# Reading a nanobody interface, side chain by side chain

The target is the Xcc1710-like domain-containing protein from Gammaproteobacteria bacterium SG8_31.

Target sequence: MTLDQPSNVNLITAVSPGEIRVGERVIRTSVIIGTRDIIPDWPVASMQRIDETDIAPVLELEPEILLLGSGRQLVFPRQEIYGQVLGRNVGLEVMDTAAACRTFNILAAEGRRVAAALILD

Starting nanobody, numbered sequentially along its chain: QVQLQESGGGLVQAGGSLRLSCAASGNISIILLSGWYRQAPGKEREFVASILIFGSTNYADSVKGRFTISRDNAKNTVYLQMNSLKPEDTAVYYCAVIDAQGLGFGGEPDYWGQGTQVTVSS

Backbone model:
Amino acid sequence: MTLDQPSNVNLITAVSPGEIRVGERVIRTSVIIGTRDIIPDWPVASMQRIDETDIAPVLELEPEILLLGSGRQLVFPRQEIYGQVLGRNVGLEVMDTAAACRTFNILAAEGRRVAAALILD
Amino acid sequence: QVQLQESGGGLVQAGGSLRLSCAASGNISIILLSGWYRQAPGKEREFVASILIFGSTNYADSVKGRFTISRDNAKNTVYLQMNSLKPEDTAVYYCAVIDAQGLGFGGEPDYWGQGTQVTVSS
Repeated sequence: MTLDQPSNVNLITAVSPGEIRVGERVIRTSVIIGTRDIIPDWPVASMQRIDETDIAPVLELEPEILLLGSGRQLVFPRQEIYGQVLGRNVGLEVMDTAAACRTFNILAAEGRRVAAALILD
Repeated sequence: QVQLQESGGGLVQAGGSLRLSCAASGNISIILLSGWYRQAPGKEREFVASILIFGSTNYADSVKGRFTISRDNAKNTVYLQMNSLKPEDTAVYYCAVIDAQGLGFGGEPDYWGQGTQVTVSS
């Protein structure tokens, strides 16, 4: 046994067009995934339209690191988002959604409090 | 396609320091995460430290305050500065990366180095 994972720790098992799988659960919307939380129906369809109110529920999970998945292509958010997240002493990492999912799994296995806010476009 | 080569291991007295390096070569795309892991004989491999593409760092509790991970993107090299070494730090140290073009979702890095031995004598 190489890793002893708690039974309620989320593992993102697949990402494809229009779909993210977490364990056996299938999600077809943008989604916030913490180590033990799934907040579906995140109302963000693109990085260009994200604002501070969209980020607030992610920060309520109190992560140490926020992975922001921008969809099929890498897109950086506006500077206000960086200020909001870094101002809460939370690391911010921006990548495309598939990369964010794979990085989430590794950080969660490393025992970090990580949240992935994932745009599904 | 990506090859990782660790260096800087060796024998050191307790309380001493070592600096490990991990140089990446081959068909390198964007590296999202670089990490150090270690495995002592008869034990499971354990996480030591990682650094993400935009600078977030993570450390195992056992090394916080003693070890520092850093990266030189121009050299495609990640470092682990190990200070105040203890006999319990004795292990083979491996570097590993997540590549932006990787496809795996199993919670493991895409590429691993071959490892470098660190031995801390009392």

All structures and outcomes here are computed predictions, unverified by measurement.

## CDR2 and CDR3 against the target's helix

Will the target be bound less tightly after the binder replacement S to Y at position 50?

Prediction: yes, much less tightly. The binder's S50, in CDR2, hydrogen bonds to E110 on the target's helix, and with tyrosine no reliable complex emerges. Both side chains carry a hydroxyl, but the ring probably needs more room than this site offers. The starting design remains the reference, our best so far and the basis for the next step.

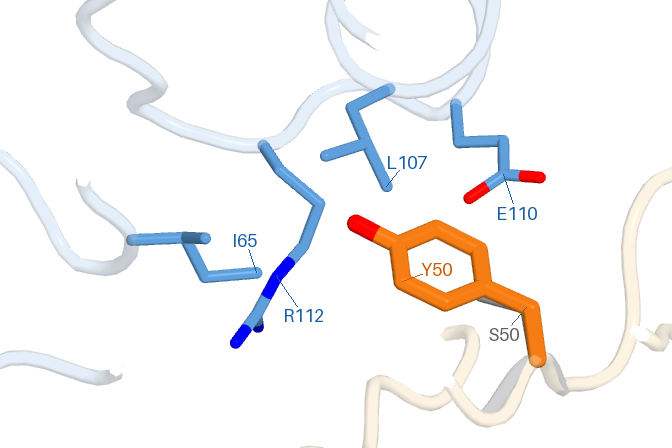
S to Y at position 50, overlaid on the earlier pose, with the old side chain gray, the new one orange, and target I65, L107, E110 and R112 blue. These views use one predicted model apiece and draw its polar contacts as dashes; the discussion ignores those that don't recur across predictions.

Quick sanity check on F to S at position 105: gain, loss, or wash?

Prediction: a large loss. The binder's F105, in CDR3, rests against target T13, V15, C101 and R102, and makes a backbone hydrogen bond to target N105. Serine leaves the binder without a convincing placement, presumably because it cannot fill the space between strand and helix. We keep phenylalanine.

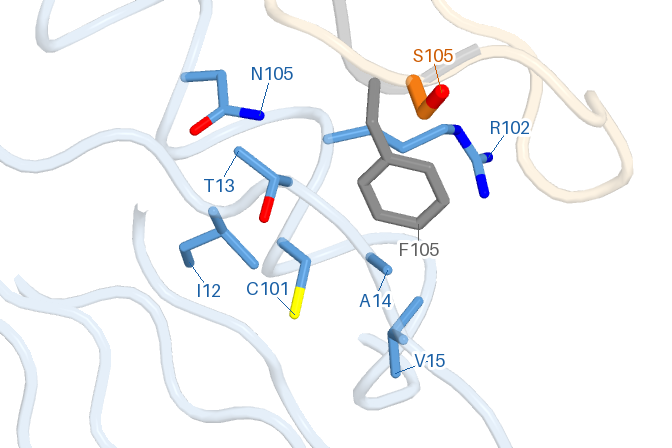
F to S at position 105, beside target T13, V15, C101, R102 and N105.

Does I to Q at position 98 compromise binding relative to the reference?

Prediction: no, it improves it. Either side chain at this CDR3 position lies against target I106. Elsewhere, binder I53 gains a backbone hydrogen bond to target E93, and binder F105 reaches target A14. Meanwhile, target R102 loses its backbone hydrogen bond with binder D99 and its salt bridge with binder D110. This mixed exchange does not clearly explain the gain. The Q98 design becomes the reference.

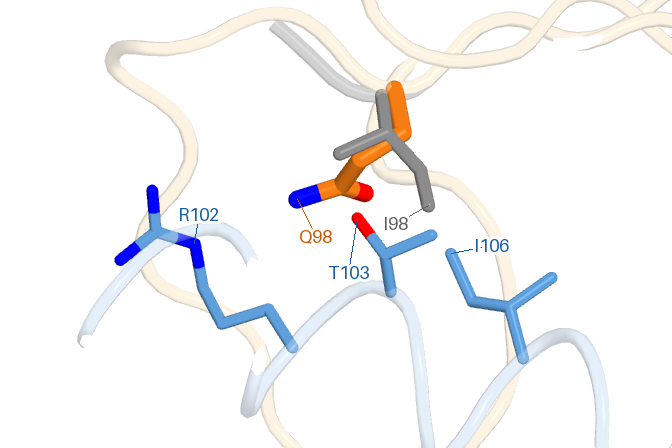
I to Q at position 98, beside target R102, T103 and I106.

True or false: G to F at position 107 would boost the binder's computed affinity?

Prediction: false; affinity drops sharply. The CDR3 glycine only grazes target N105, I106 and A109. Phenylalanine meets target M1, I106 and A109, and the binder shifts. New contacts appear, but the binder's framework residues Y37 and F47 both let go of target E110. In these surroundings, fitting the ring seems to cost more than it returns. The reference stands.

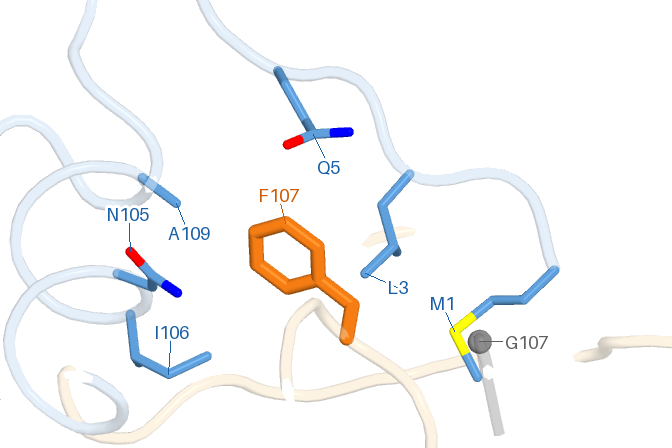
G to F at position 107, with the old binder overlaid on the new pose, near target M1, N105, I106 and A109.

Would you expect S to K at position 50 to loosen the binder's hold?

Prediction: yes, it loosens greatly. Lysine could in principle turn serine's hydrogen bond with target E110 into a salt bridge, yet the model finds no dependable pose. As with tyrosine, size is the likely obstacle: an opposite charge helps only if it fits. Serine stays.

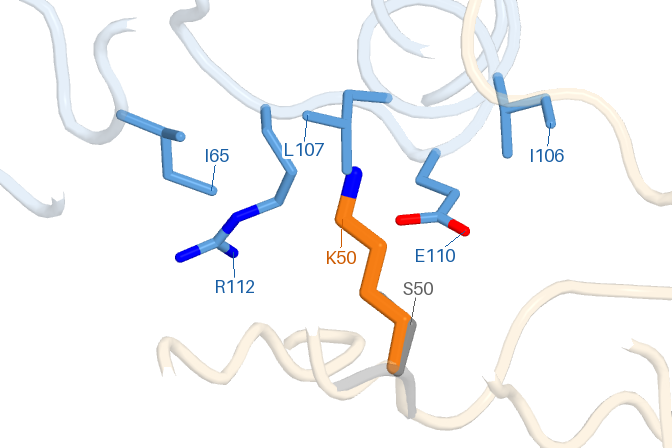
S to K at position 50, overlaid on the earlier pose near target L107, E110 and R112.

## The surface around target E93, R102 and R112

Does the binder bind better with L to E at position 33, L to D at position 52, Q to I at position 98 and G to S at position 102?

Prediction: no, far worse. In the reference, binder L33 in CDR1 covers target I106 and L107, while binder L52 in CDR2 touches target E93 and L107. Binder Q98 also meets target I106, and binder G102 makes a backbone hydrogen bond to target R102. The variant has no credible pose and is dropped. Acids on a greasy surface are plausible culprits, though this step cannot separate the four replacements.

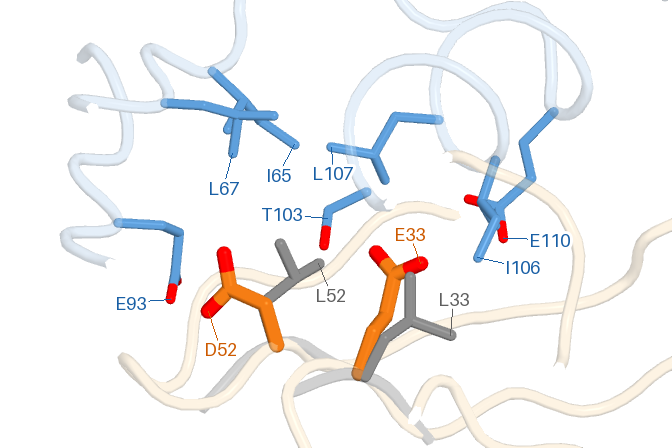
L to D at position 52 and L to E at position 33, overlaid on the earlier pose near target E93, I106 and L107.

Will the target be bound less tightly after L to P at position 32, G to L at position 55, A to V at position 100 and P to F at position 109?

Prediction: yes, less tightly. Binder position 32 trades target A99 for M95, while positions 100 and 109 keep their respective contacts with target R102 and I106. Binder D99 regains its backbone bond to target R102. Target E93, however, loses backbone hydrogen bonds with binder positions 53 and 55, along with packing from binder S56. A disturbed CDR2 may be the cost, though no single replacement can be blamed. None is kept.

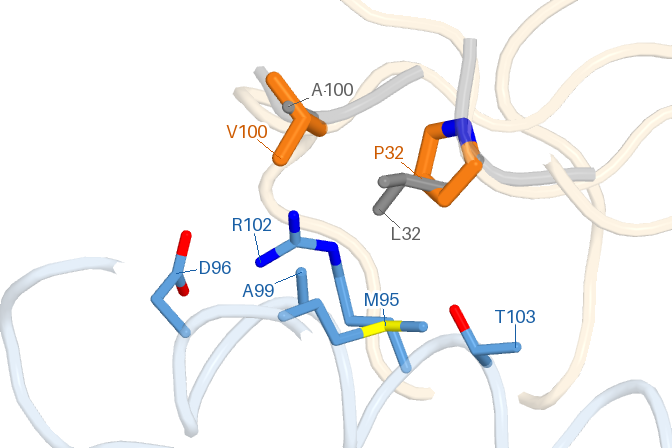
L to P at position 32 and A to V at position 100, near target M95, A99 and R102.

A quick check on N to W at position 58: gain, loss, or wash?

Prediction: a loss. The binder's N58, in CDR2, both leans on target R112 and hydrogen bonds to it. Tryptophan keeps the packing and reaches target E64, but gives up the bond. The extra surface apparently fails to repay the polar contact, so asparagine stays.

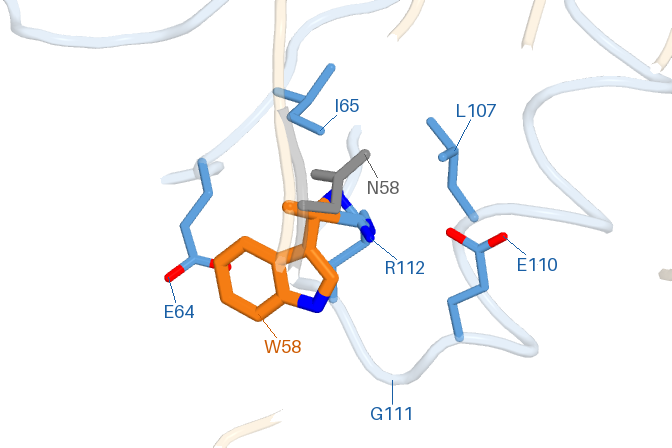
N to W at position 58, beside target E64, E110 and R112.

Does S to R at position 56 compromise binding relative to the reference?

Prediction: yes, severely. The binder's S56 nestles against target I65 and E93, bonding to E93 through both backbone and side chain. With arginine, the binder cannot be placed reliably. Its charge suits glutamate, but its length probably prevents CDR2 from lying so close to the target's strand. The reference is unchanged.

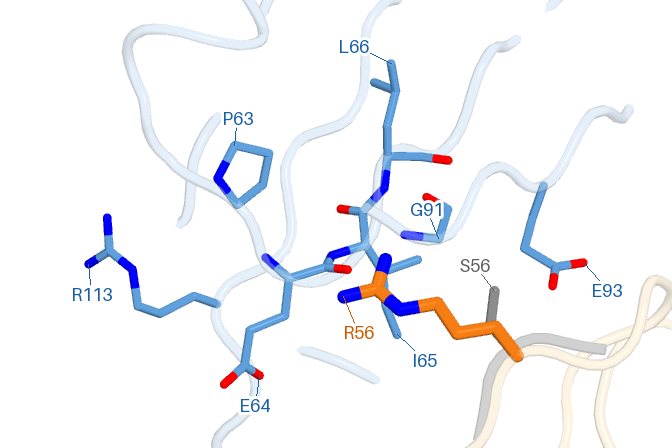
S to R at position 56, overlaid on the earlier pose near target E64, I65 and E93.

True or false: N to K at position 58, Q to I at position 98, A to L at position 100 and G to S at position 102 would together boost affinity?

Prediction: false; affinity falls steeply. These replacements alter the binder's N58, which bonds to target R112, its Q98, which touches target I106, and two CDR3 residues with backbone bonds to target R102. No trustworthy complex remains to show which change matters most, and all are discarded.

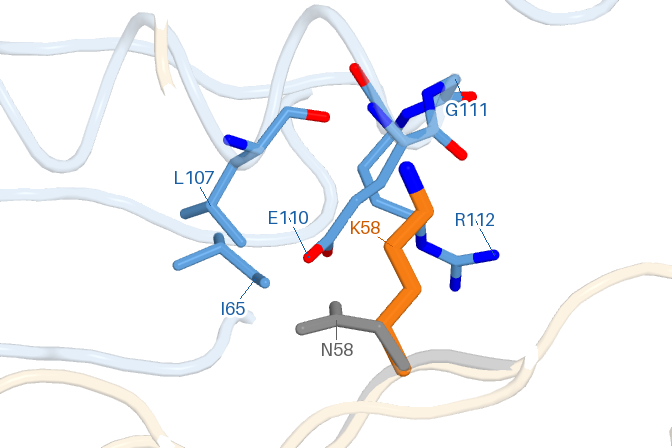
N to K at position 58, overlaid on the earlier pose near target I65, E110 and R112.

Would you expect S to V at position 50 to loosen the hold?

Prediction: yes, by a wide margin. Valine is only modestly larger than serine, but it is branched and has no hydroxyl to offer target E110. Again no clear pose emerges. Taken with tyrosine and lysine, this suggests that the site needs small size and hydrogen bonding together. We keep serine.

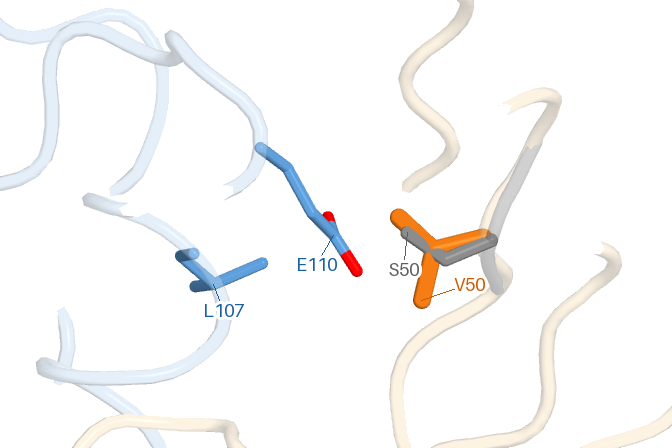
S to V at position 50, overlaid on the earlier pose beside target L107 and E110.

## The three loops across strands and helix

Does the binder bind better with L to I at position 33, L to N at position 52, S to R at position 56 and A to G at position 100?

Prediction: no, much worse. In the reference, both leucines touch target L107, the serine bonds to target E93, and the alanine has a backbone bond to target R102. The variant finds no settled position and is set aside. Arginine at position 56 does this on its own, so we learn little about its companions.

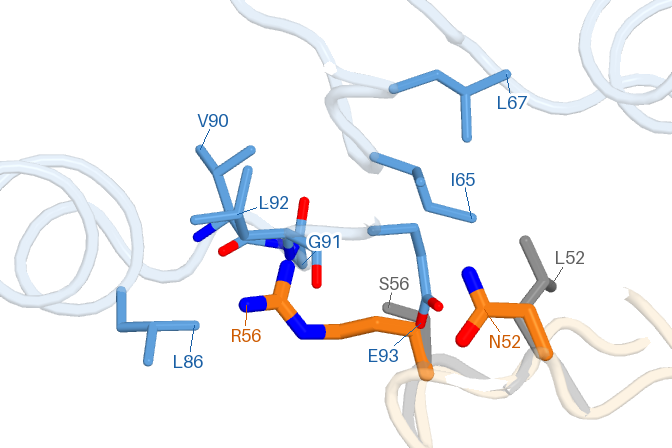
S to R at position 56 and L to N at position 52, overlaid on the earlier pose near target I65, L67 and E93.

Will the target be bound less tightly after S to R at position 56, N to K at position 58, F to L at position 105 and P to A at position 109?

Prediction: yes, far less tightly. Long, positive side chains replace the CDR2 partners of target E93 and R112. In CDR3, smaller ones replace the ring lying along target I12 through V15 and the proline on target I106. The resulting pose is uncertain, and with R56 again in the binder, we cannot judge leucine at position 105 separately. The reference holds.

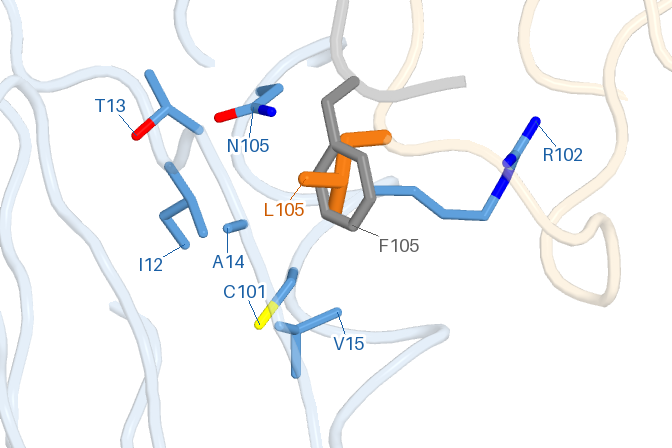
F to L at position 105, beside target I12, T13, A14, V15 and R102.

Another quick check, on L to D at position 52 alone: gain, loss, or wash?

Prediction: a heavy loss. The binder's leucine sits against target E93 and L107. Aspartate removes that nonpolar cover and would put one negative charge beside another, which likely explains why no convincing complex forms. This replacement could by itself account for the earlier combined step containing it. Leucine stays.

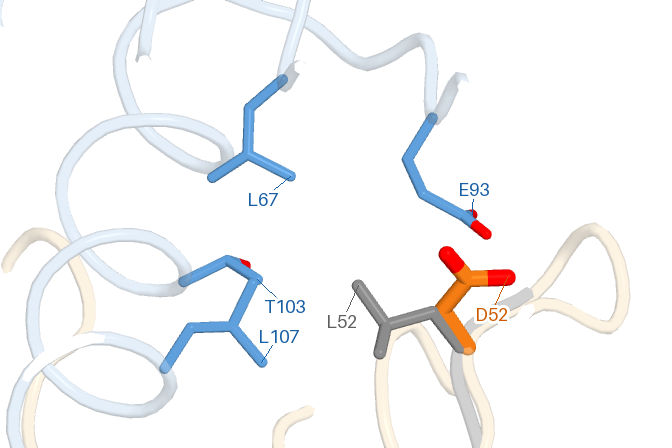
L to D at position 52, overlaid on the earlier pose near target L67, E93, T103 and L107.

Does S to T at position 56 compromise binding relative to the reference?

Prediction: no, it is an improvement. Threonine preserves serine's packing on target I65 and E93, and its backbone and side-chain bonds to E93. Binder Y37 gains packing on target E110, while binder G55 loses its backbone bond to target E93. The contacts give no obvious reason for the gain, but the added methyl may fill space or steady the backbone while sparing the hydroxyl. T56 joins Q98 in the reference.

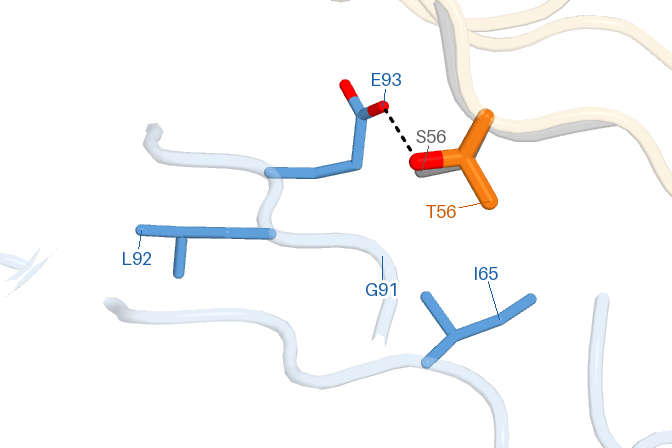
S to T at position 56, beside target I65, G91, L92 and E93.

True or false: L to F at position 32, L to Y at position 33, S to T at position 34 and G to F at position 107 would together boost affinity?

Prediction: true, affinity goes up. In CDR1, F32 adds target M95 to leucine's contact with target A99. Binder L33 touches only target L107 in the reference, whereas Y33 also covers target I106 and E110 and hydrogen bonds to the latter. Position 34 has no lasting contact either way. In CDR3, F107 lies against target V9, L11, N105 and A109, where glycine hardly reaches the surface.

Partners change nearby too. Target E110 loses binder Y37 and gains a bond from binder N58, and the backbone bond to target R102 passes from binder A100 to L103.

Recall that F107 alone is a large predicted loss in an earlier reference. Its effect seems to depend on the surrounding sequence, and no one replacement can take the credit here. All four enter the reference.

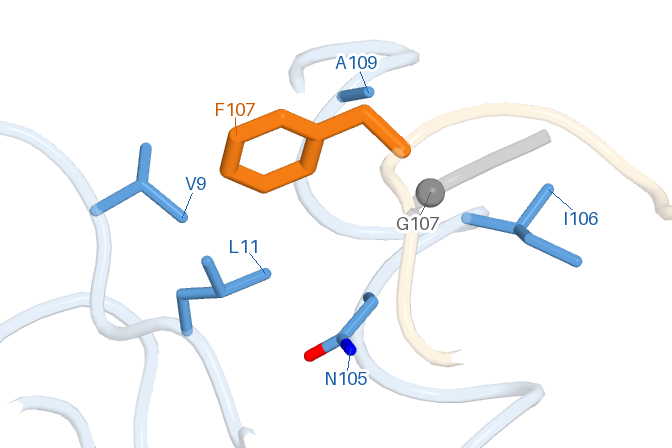
G to F at position 107, beside target V9, L11, N105, I106 and A109.

Would you expect L to N at position 52, T to R at position 56, Q to I at position 98 and F to G at position 107 to loosen the hold?

Prediction: yes, drastically. This step alters two CDR2 partners of target E93, reverses the glutamine replacement beside target I106, and removes the ring from target V9 and L11. No reliable pose survives. Arginine is a suspect, given its effect alone, but the others may contribute. The reference stays.

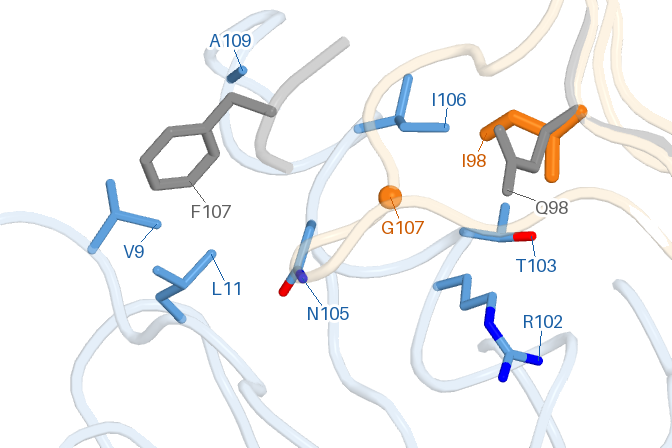
F to G at position 107 and Q to I at position 98, overlaid on the earlier pose near target V9, L11, I106 and A109.

## The whole interface

The best design carries F32, Y33, T34, T56, Q98 and F107. Its interface is modelled with confidence, and it is predicted to bind far better than the starting nanobody.

Final sequence: QVQLQESGGGLVQAGGSLRLSCAASGNISIIFYTGWYRQAPGKEREFVASILIFGTTNYADSVKGRFTISRDNAKNTVYLQMNSLKPEDTAVYYCAVQDAQGLGFGFEPDYWGQGTQVTVSS

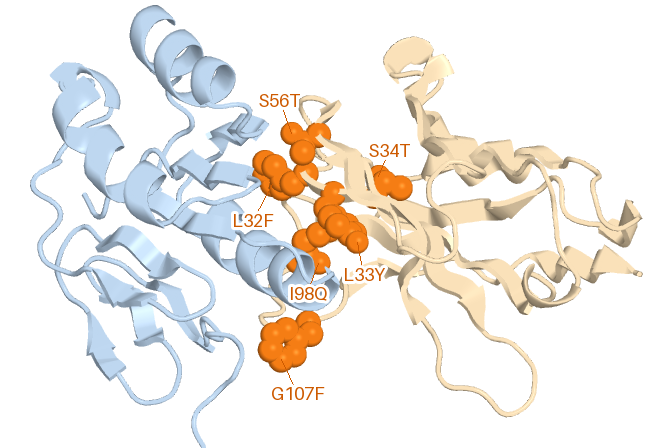
The final complex, with the target pale blue, the binder pale orange, and side chains that differ from the start as orange spheres.

So what does this target want from a binder? In CDR2, the predictions favor small hydroxyl side chains facing its glutamates: serine at position 50 for target E110, and threonine, ahead of serine, at position 56 for target E93. They also favor nonpolar leucine at position 52 against target L107, and hydrogen-bonding asparagine at position 58 near target E110 and R112. Binder F54 covers target F76, E93 and V94, though no step tests it.

In CDR3, they favor phenylalanine at position 105, between the target's strand and helix, and glutamine over isoleucine at position 98. Aromatic residues at binder positions 32, 33 and 107 are favored as a set, together with T34.

The predictions argue against bulk or a missing hydroxyl at position 50, an acid at 52, arginine at 56, tryptophan at 58, serine at 105, and a ring added at 107 on its own. Beside this target's glutamates, they favor a close fit and a hydrogen bond over a long side chain of opposite charge.